The target is coatomer subunit zeta.

Target sequence: MDGFMMDIIKGMCIMDNDGNRILAKYYDKNILSTLKEQKAFEKNLFNKTHRSNTEIIMLDGLTCVYKSNVDLFFYVMGNAYENELILLSVLNCLYDSISLILKKNVEKRLVLENLEIIMLAFDEICDGGIILDADPSSVVKRVDLRNDDIPIAEQTVAQVLQSAREQLKWSILK

Starting antibody Fv, with the heavy chain (HC) and light chain (LC) each numbered sequentially: VH: QVQLQESGPGLVKPSETLSLTCTVSGFSISSSQWHWVRQAPGKGLEWLGVIFPLGHPNYNTPFTSRLTISVDTSKNQFSLKLSSVTAADTAVYYCARADEDDNVHWGQGTLVTVSS VL: EIVLTQSPDFQSVTPKEKVTITCRASQSVHDVLHWYQQKPDQSPKLLIKHTSELVSGIPSRFSGSGSGTDFTLTINSLEAEDAATYYCQQNHGQRWTFGQGTKLEIK

Predicted complex (target, then binder):
Amino acid sequence: MDGFMMDIIKGMCIMDNDGNRILAKYYDKNILSTLKEQKAFEKNLFNKTHRSNTEIIMLDGLTCVYKSNVDLFFYVMGNAYENELILLSVLNCLYDSISLILKKNVEKRLVLENLEIIMLAFDEICDGGIILDADPSSVVKRVDLRNDDIPIAEQTVAQVLQSAREQLKWSILK
Amino acid sequence: QVQLQESGPGLVKPSETLSLTCTVSGFSISSSQWHWVRQAPGKGLEWLGVIFPLGHPNYNTPFTSRLTISVDTSKNQFSLKLSSVTAADTAVYYCARADEDDNVHWGQGTLVTVSS
Amino acid sequence: EIVLTQSPDFQSVTPKEKVTITCRASQSVHDVLHWYQQKPDQSPKLLIKHTSELVSGIPSRFSGSGSGTDFTLTINSLEAEDAATYYCQQNHGQRWTFGQGTKLEIK
Repeated sequence: MDGFMMDIIKGMCIMDNDGNRILAKYYDKNILSTLKEQKAFEKNLFNKTHRSNTEIIMLDGLTCVYKSNVDLFFYVMGNAYENELILLSVLNCLYDSISLILKKNVEKRLVLENLEIIMLAFDEICDGGIILDADPSSVVKRVDLRNDDIPIAEQTVAQVLQSAREQLKWSILK
Repeated sequence: QVQLQESGPGLVKPSETLSLTCTVSGFSISSSQWHWVRQAPGKGLEWLGVIFPLGHPNYNTPFTSRLTISVDTSKNQFSLKLSSVTAADTAVYYCARADEDDNVHWGQGTLVTVSS
Repeated sequence: EIVLTQSPDFQSVTPKEKVTITCRASQSVHDVLHWYQQKPDQSPKLLIKHTSELVSGIPSRFSGSGSGTDFTLTINSLEAEDAATYYCQQNHGQRWTFGQGTKLEIK
């Protein structure tokens, strides 16, 4: 039971093609706890990953797995000796959840237009460094608060954002 | 010395699956990035995708629905499957190894013709 | 999608002359731009990596320059063996794209 509640994830972030933050969450109280530290780490991480033909890097005592798409870089960070396959499953869940939300059009513009629903996806995957869900279909289902028959992957980006906001408001007010 | 050799059928019928294997010698397949690139006759180079040591691929966008790249570590091989082929998929297919310093080793290439 | 556009598509050049081939990227690729040479019926051969780093074993008459979106391959004194098609390639991140190629012939 303790293994399932361990603080595994140190952070998750999305950067653009120039290494600028689009969205980030850092979960450790003592590691990357200030914006200054986060920005320095992100700059160094981007500089070491945008030229590399690899999927994993050890940086500043963290294990970082990453995936790029056209104009976006997706990162998941864990403890220095964390099992890379666990981190990769979280990374794949993050990417695949966003892909489902955006109807496979994963690009910077659509991510920026849908930040609120993508933040909900971040929170469904990980809270306080604890992995909550690593299954993208399950994540998207919980993010989708609308009670209709149209799958979220078939909705337009604008419809998805509006539906998630209304369903989230309803859940919170209960 | 690293050597890469593509193998597979030279002729594939339309709507079928193109299947190729790259045999690697002189280097372990579990320690590098393994790419597929193709070149239609008289045309330029087109990247298809890569598979990384942890077994996860990254595919060029037009191919995401049709392409599978996989690794067989026991045979020191990686493979390409491209489903639902048409004449537009006729090309020389190359496998390639890339390292962390962006050095690249290429296979010899194999022509695959899609014709009924 | 990062598109690489080369210029010219074709060039016929006298031996010993200087050759310049350009590559323009649709988005910044920083310095992660490479140059390949391909002769008929051969695999591509890497000449220059990371804009200007000459690969071991490649003659010093080859050089590269540029940054961001605009890059140049230069052959300072063309040899007969340099007749080939030249491609730029980027891998900013984990994904590759190639320019359309420049065919170079000797007069």

All structures and binding outcomes here are computed predictions, with no affinity measurements to back them.

## Design 1: LC Q94N

What happens when LC Q94N shortens a CDR-L3 side chain by one carbon?

Prediction: Binding is weaker, and the starting design remains the parent. LC Q94 packs against target Y66 and K67, and its side chain hydrogen-bonds to the backbone of target T54, Y66 and S68. Asparagine offers the same amide but probably lacks the reach, although its modelled position is too uncertain to confirm this.

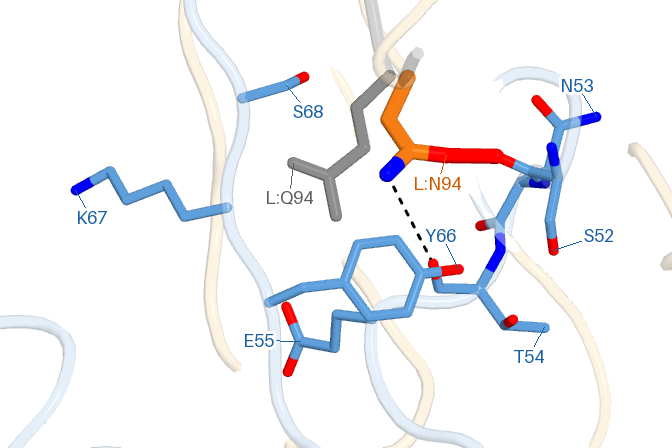
LC Q94N near target T54, Y66, K67 and S68, with the old side chain in gray, the new one in orange and target residues in blue. Throughout, dashed lines are the polar contacts of just the one model drawn; a bond that most other predictions lack is treated as absent in the text.

## Design 2: LC D31E

Can LC D31E, in CDR-L1, exchange one acidic residue for a longer one?

Prediction: The mutation is harmful to binding, so aspartate stays. In the parent, LC D31 forms a salt bridge with target R51. Glutamate cannot be placed reliably. Since the charge is unchanged, the result suggests that the pairing also depends on side-chain length.

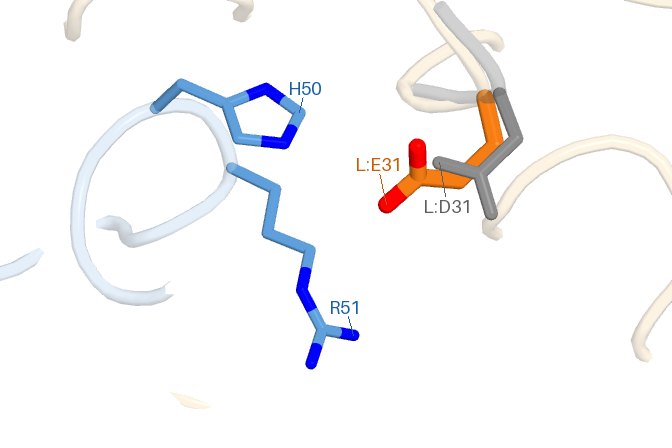
LC D31E beside target H50 and R51.

## Design 3: LC unchanged, HC D99S

What follows when HC D99S removes a negative charge from CDR-H3?

Prediction: Binding is much stronger, and this design becomes the parent. Aspartate and serine both only graze target N53, and HC L54 loses its packing against target L88, so the contacts do not explain the gain. One possibility is that a neutral residue eases repulsion within this very acidic loop, or costs less to remove from water.

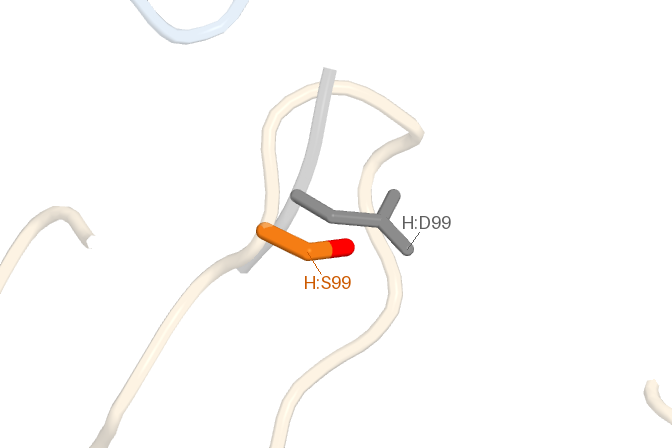
HC D99S, with no target residue near enough to be drawn.

## Design 4: HC N58T

How does HC N58T, a swap between polar residues in CDR-H2, fare against the new parent?

Prediction: It weakens binding greatly and is set aside. HC N58 hydrogen-bonds to the backbone of target S68, whereas threonine makes no lasting target contact, perhaps because its hydroxyl falls short. Nearby packing also shifts: HC F52 loses target T54 and HC H56 loses target K67, while HC L54 regains target L88.

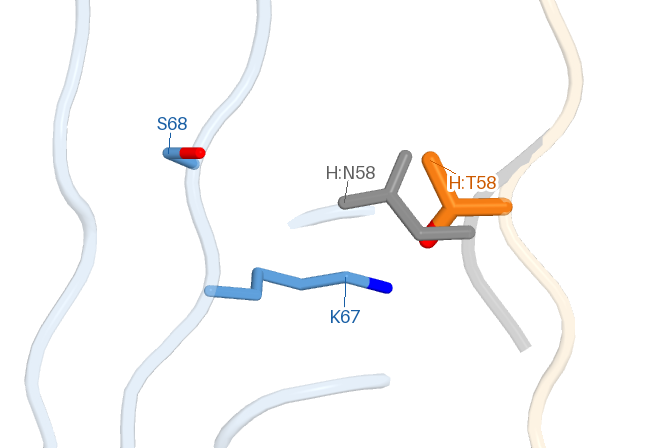
HC N58T with target K67 and S68.

## Design 5: HC L54H

Does a polar ring suit CDR-H2 in place of leucine, as in HC L54H?

Prediction: No, binding is far weaker, and the parent stands. HC L54 rests against target E55 and L85, with a hydrogen bond from its backbone to E55. No dependable structure emerges for histidine, so a poor fit of its flat, polar ring to this partly hydrophobic surface is only an inference.

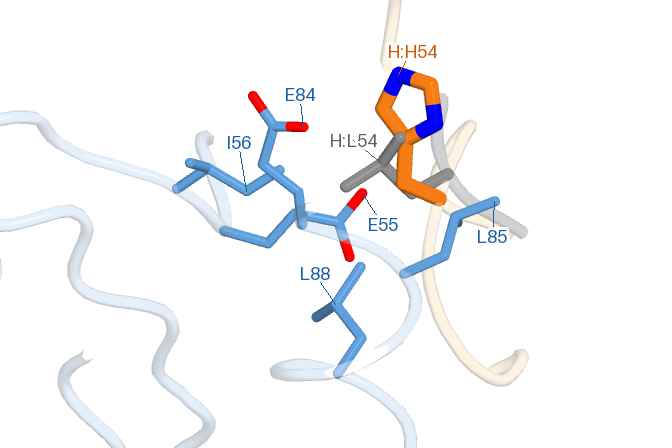
HC L54H among target E55, I56, E84, L85 and L88.

## Design 6: LC Q94G

What if LC Q94G removes this CDR-L3 side chain altogether?

Prediction: The mutation is very harmful, and glutamine is retained. Glycine's placement is uncertain, but it has no side chain with which to replace glutamine's bonds to the target backbone or its packing on target Y66 and K67. It may also loosen the loop. Together with LC Q94N, this suggests that the amide and its reach both matter.

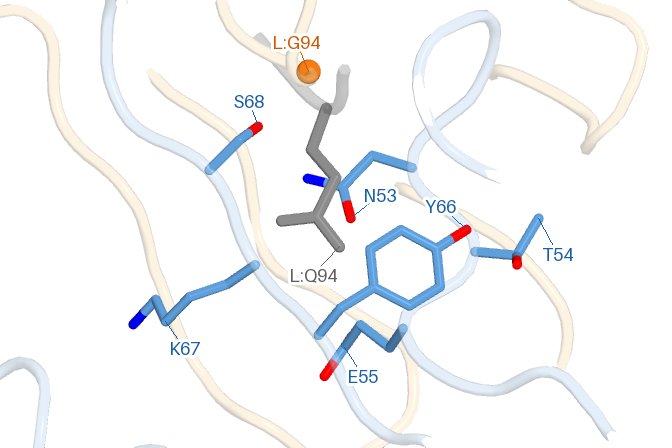
LC Q94G with target T54, Y66, K67 and S68.

## Design 7: LC H30Y

What does a larger aromatic ring do in CDR-L1, as in LC H30Y?

Prediction: Binding is about the same, and the parent keeps histidine. LC H30 hydrogen-bonds to the backbone of target N17 and packs against target H50. Tyrosine keeps that packing, adds target F46 and bonds to target D18 instead. Around target N17, LC S28 loses its bond and LC H92 switches from the side chain to the backbone. Gains and losses appear to balance.

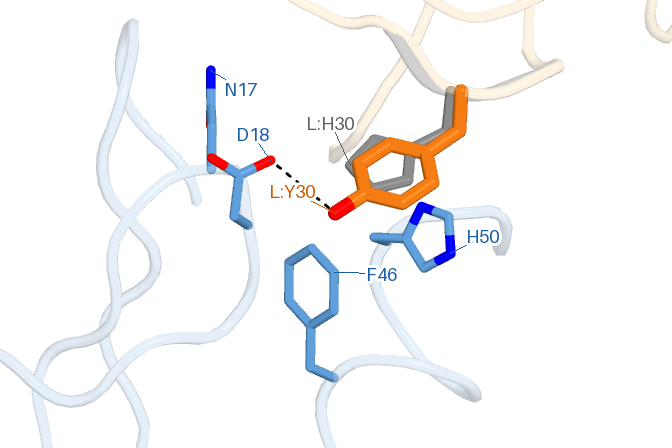
LC H30Y near target N17, D18, F46 and H50.

## Design 8: HC P57N

Does it matter if HC P57N replaces a rigid proline in CDR-H2?

Prediction: The mutation is harmless but brings no advantage, so it is not carried forward. Either residue only brushes target K67. The position seems to lie at the margin of the interface, with little need for proline's rigidity.

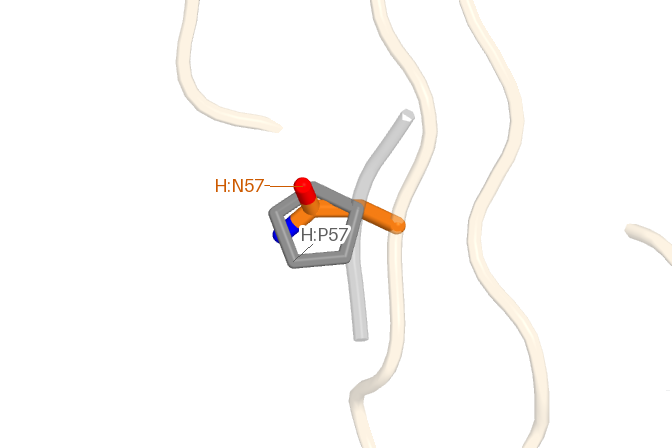
HC P57N, with no target residue close enough to show.

## Design 9: HC H56S

What comes of HC H56S, which trades a CDR-H2 ring for a small hydroxyl side chain?

Prediction: The mutation is helpful, and it joins HC D99S in the parent. Histidine packs against target K67 and L88 and hydrogen-bonds to target N92, while serine only skims target E55 and L88. Contacts alone do not account for the improvement. The ring may cost more in crowding or lost hydration than its interactions repay.

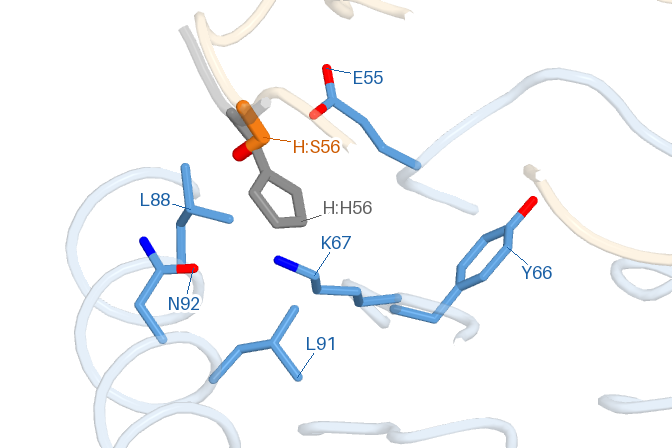
HC H56S with target E55, K67, L88 and N92.

## Design 10: LC G93A

How does CDR-L3 respond when LC G93A adds a methyl group?

Prediction: Binding becomes much weaker, so glycine stays. LC G93 makes a backbone-to-backbone hydrogen bond with target H50. Alanine instead bonds through its backbone to target S68 and packs against target F73. LC H30 also loses its bond to target D18, LC H92 its packing on target F46, and LC Q94 its bond to the backbone of target Y66. The methyl group probably pushes the loop out of its close fit.

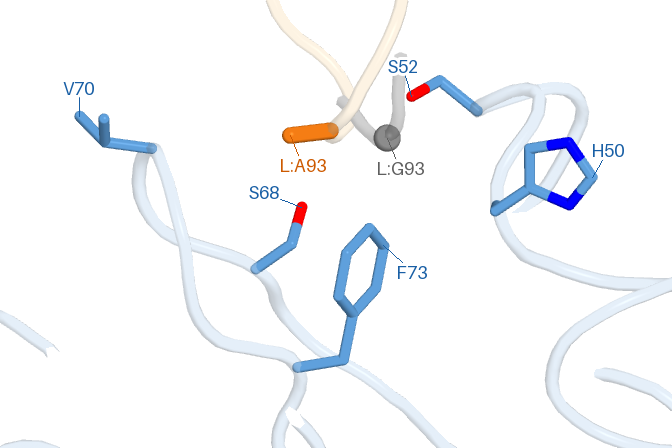
LC G93A among target H50, S52, S68, V70 and F73.

## Design 11: HC L54N

Can an amide of roughly leucine's shape serve in CDR-H2, as in HC L54N?

Prediction: No, it is very harmful and is dropped. In the current parent, leucine packs against target E55 and bonds to it through the backbone. Asparagine's arrangement is unresolved. As with histidine, a polar group may be a poor substitute for leucine's nonpolar surface.

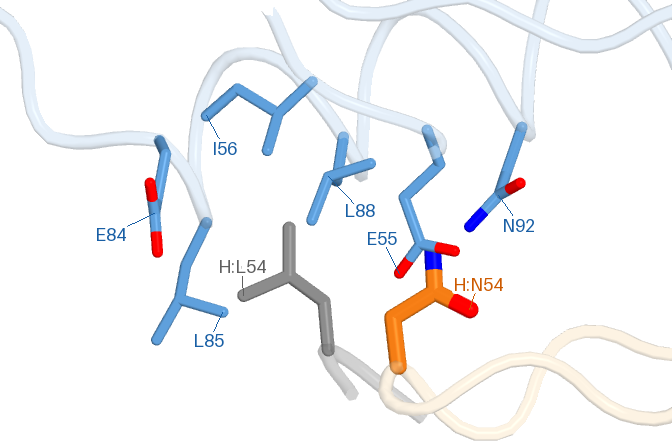
HC L54N near target E55, I56, L85 and L88.

## Design 12: LC H92M

What happens when LC H92M puts a flexible, nonpolar side chain into CDR-L3?

Prediction: Binding weakens, leaving the parent unchanged. Histidine lies against target N17, F46, H50 and F73 and hydrogen-bonds to N17 and H50. Methionine preserves much of the packing but gives up target F46 and the hydrogen bonds. LC H30 also loses its bond to target D18, and LC Q27 replaces LC S28 as a partner of target N17. Filling the space seems to be only part of histidine's role.

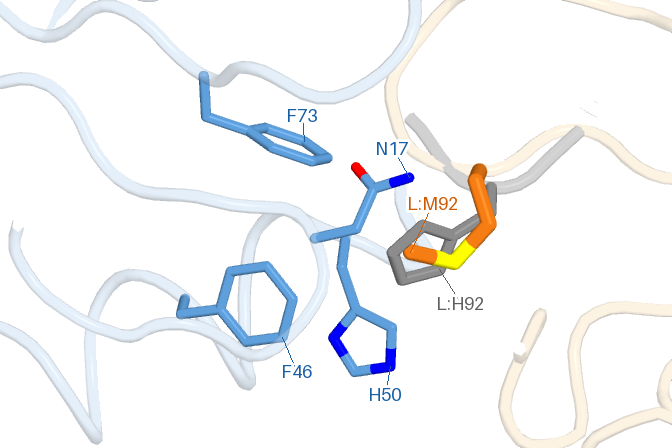
LC H92M with target N17, F46, H50 and F73.

## Design 13: HC F52G

What is the effect of removing an aromatic side chain from CDR-H2 with HC F52G?

Prediction: A large loss of binding follows, and phenylalanine is kept. Its ring covers target T54 and E55, whereas glycine hardly reaches E55. The light chain shifts too: LC H92 loses target F46, and LC Q94 loses its bond to target Y66 and its packing on target K67. New contacts from HC A98 to target N53 and LC G93 to target S68 apparently cannot compensate. The ring may help seat both chains.

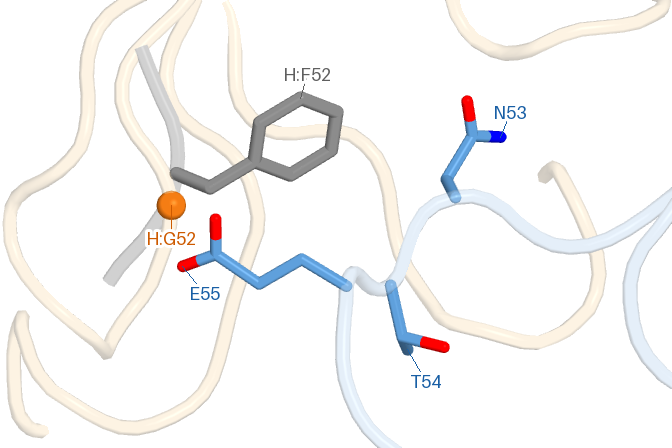
HC F52G beside target N53, T54 and E55.

## Design 14: HC L54I

Is leucine interchangeable with its isomer in CDR-H2, as in HC L54I?

Prediction: No, binding is far weaker, and leucine remains. Isoleucine packs against target E55 and I56, but the backbone hydrogen bond to E55 is gone. Branching closer to the backbone may distort that bond's geometry. With histidine and asparagine also disfavored, this site appears to need leucine's particular shape as well as its hydrophobicity.

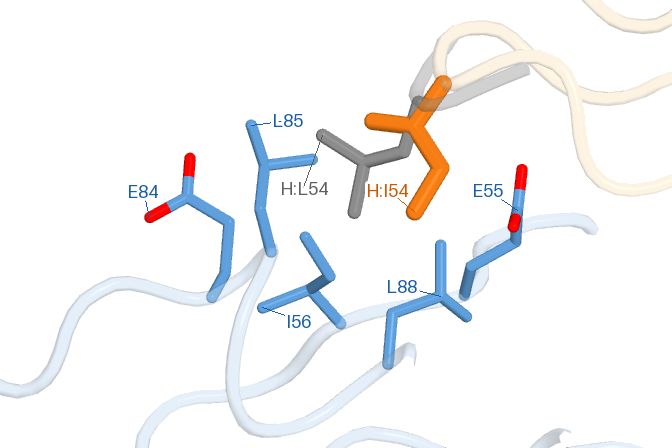
HC L54I among target E55, I56, E84, L85 and L88.

## Design 15: LC H92S

How does a small polar residue perform in CDR-L3, as in LC H92S?

Prediction: It is very harmful and is not adopted. Serine makes only glancing contact with target N17 and H50, losing histidine's hydrogen bonds and its packing on target F46 and F73. The bond from LC H30 to target D18 disappears as well. Methionine's milder penalty suggests that bulk preserves part of the interaction, while histidine supplies both bulk and polar bonds.

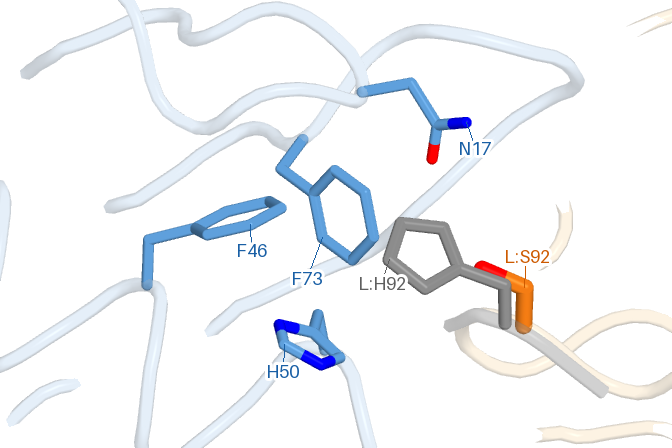
LC H92S near target N17, F46, H50 and F73.

## Design 16: HC Q33S

What happens when HC Q33S shortens a polar side chain in CDR-H1?

Prediction: Binding is stronger, and the parent now carries HC Q33S/H56S/D99S. Glutamine packs against target N53 and bonds to its backbone, while serine scarcely meets it. Elsewhere, LC H30 gains packing on target F46, and LC S28 and LC R95 lose bonds to target N17 and N69, respectively. These changes offer no clear explanation, though a smaller residue may let neighboring loops settle around target N53 with less strain.

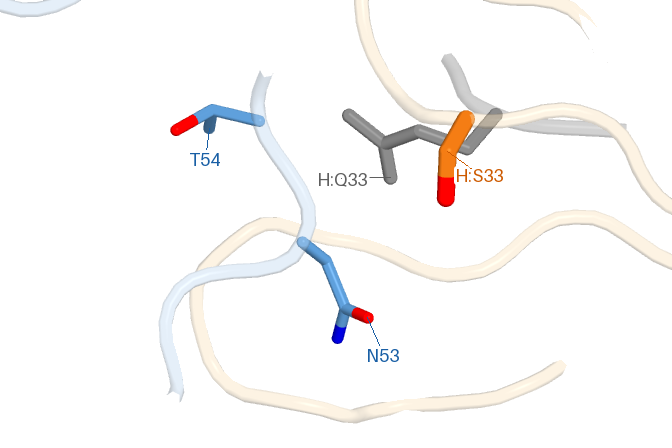
HC Q33S beside target N53 and T54.

## Design 17: HC D102N

Does it matter if HC D102N turns a CDR-H3 acid into its neutral amide?

Prediction: Binding is essentially unchanged, and the parent keeps aspartate. Both residues hydrogen-bond to target N53, so the charge seems dispensable. Asparagine adds a bond to the backbone of target R51, while target N53 gains packing from HC S33 and a bond from LC W96. The extra contacts bring no evident benefit.

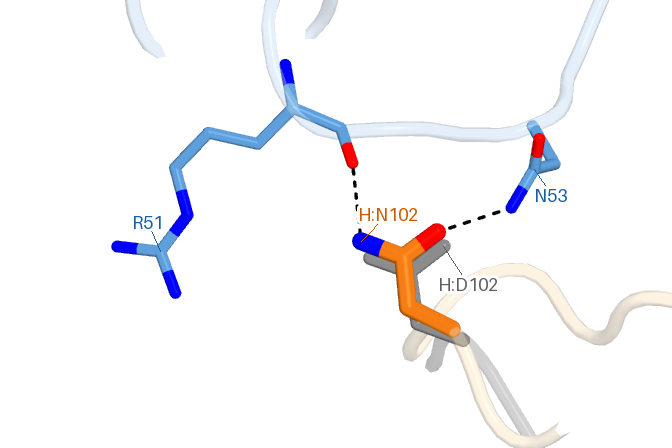
HC D102N with target R51 and N53.

## What the predictions favor

The best of the series is design 16, HC Q33S/H56S/D99S, whose predicted binding is much stronger than that of the starting design. Its interface is modelled with confidence.

Final sequence: VH: QVQLQESGPGLVKPSETLSLTCTVSGFSISSSSWHWVRQAPGKGLEWLGVIFPLGSPNYNTPFTSRLTISVDTSKNQFSLKLSSVTAADTAVYYCARASEDDNVHWGQGTLVTVSS VL: EIVLTQSPDFQSVTPKEKVTITCRASQSVHDVLHWYQQKPDQSPKLLIKHTSELVSGIPSRFSGSGSGTDFTLTINSLEAEDAATYYCQQNHGQRWTFGQGTKLEIK

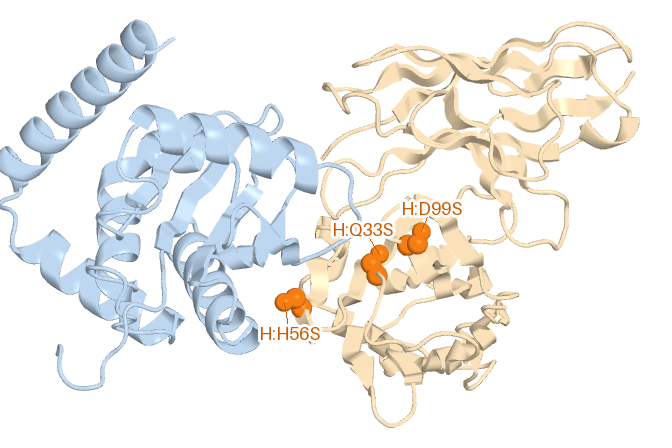
The whole final complex, with the target in pale blue, the binder in pale orange and the side chains of HC Q33S/H56S/D99S as orange spheres.

On the light chain, the predictions favor a closely fitted CDR-L3. LC H92 supplies a ring that both hydrogen-bonds and packs among target F46, H50 and F73. LC G93 lets the backbone meet target H50, and LC Q94 extends a long amide to the target backbone at T54, Y66 and S68. In CDR-L1, the short acid LC D31 is the preferred partner for target R51.

On the heavy chain, they favor an aromatic ring at HC 52 over target T54 and E55, leucine at HC 54 against target E55, and asparagine at HC 58 reaching the backbone of target S68. Serine is preferred to the larger starting residues at HC 33, 56 and 99. In the final model, HC S56 packs against target L88 and the backbone of HC S99 bonds to target N53. LC H30Y, HC P57N and HC D102N are each predicted to be harmless, suggesting some freedom at those positions.

The predictions argue against shrinking HC F52, LC H92 or LC Q94, and against adding bulk at LC G93. They also caution against assuming that a similar residue will do: LC D31E, LC Q94N, HC N58T and HC L54I all weaken predicted binding. This target appears to reward exact reach and shape at the central positions, with small, neutral side chains at several sites around them.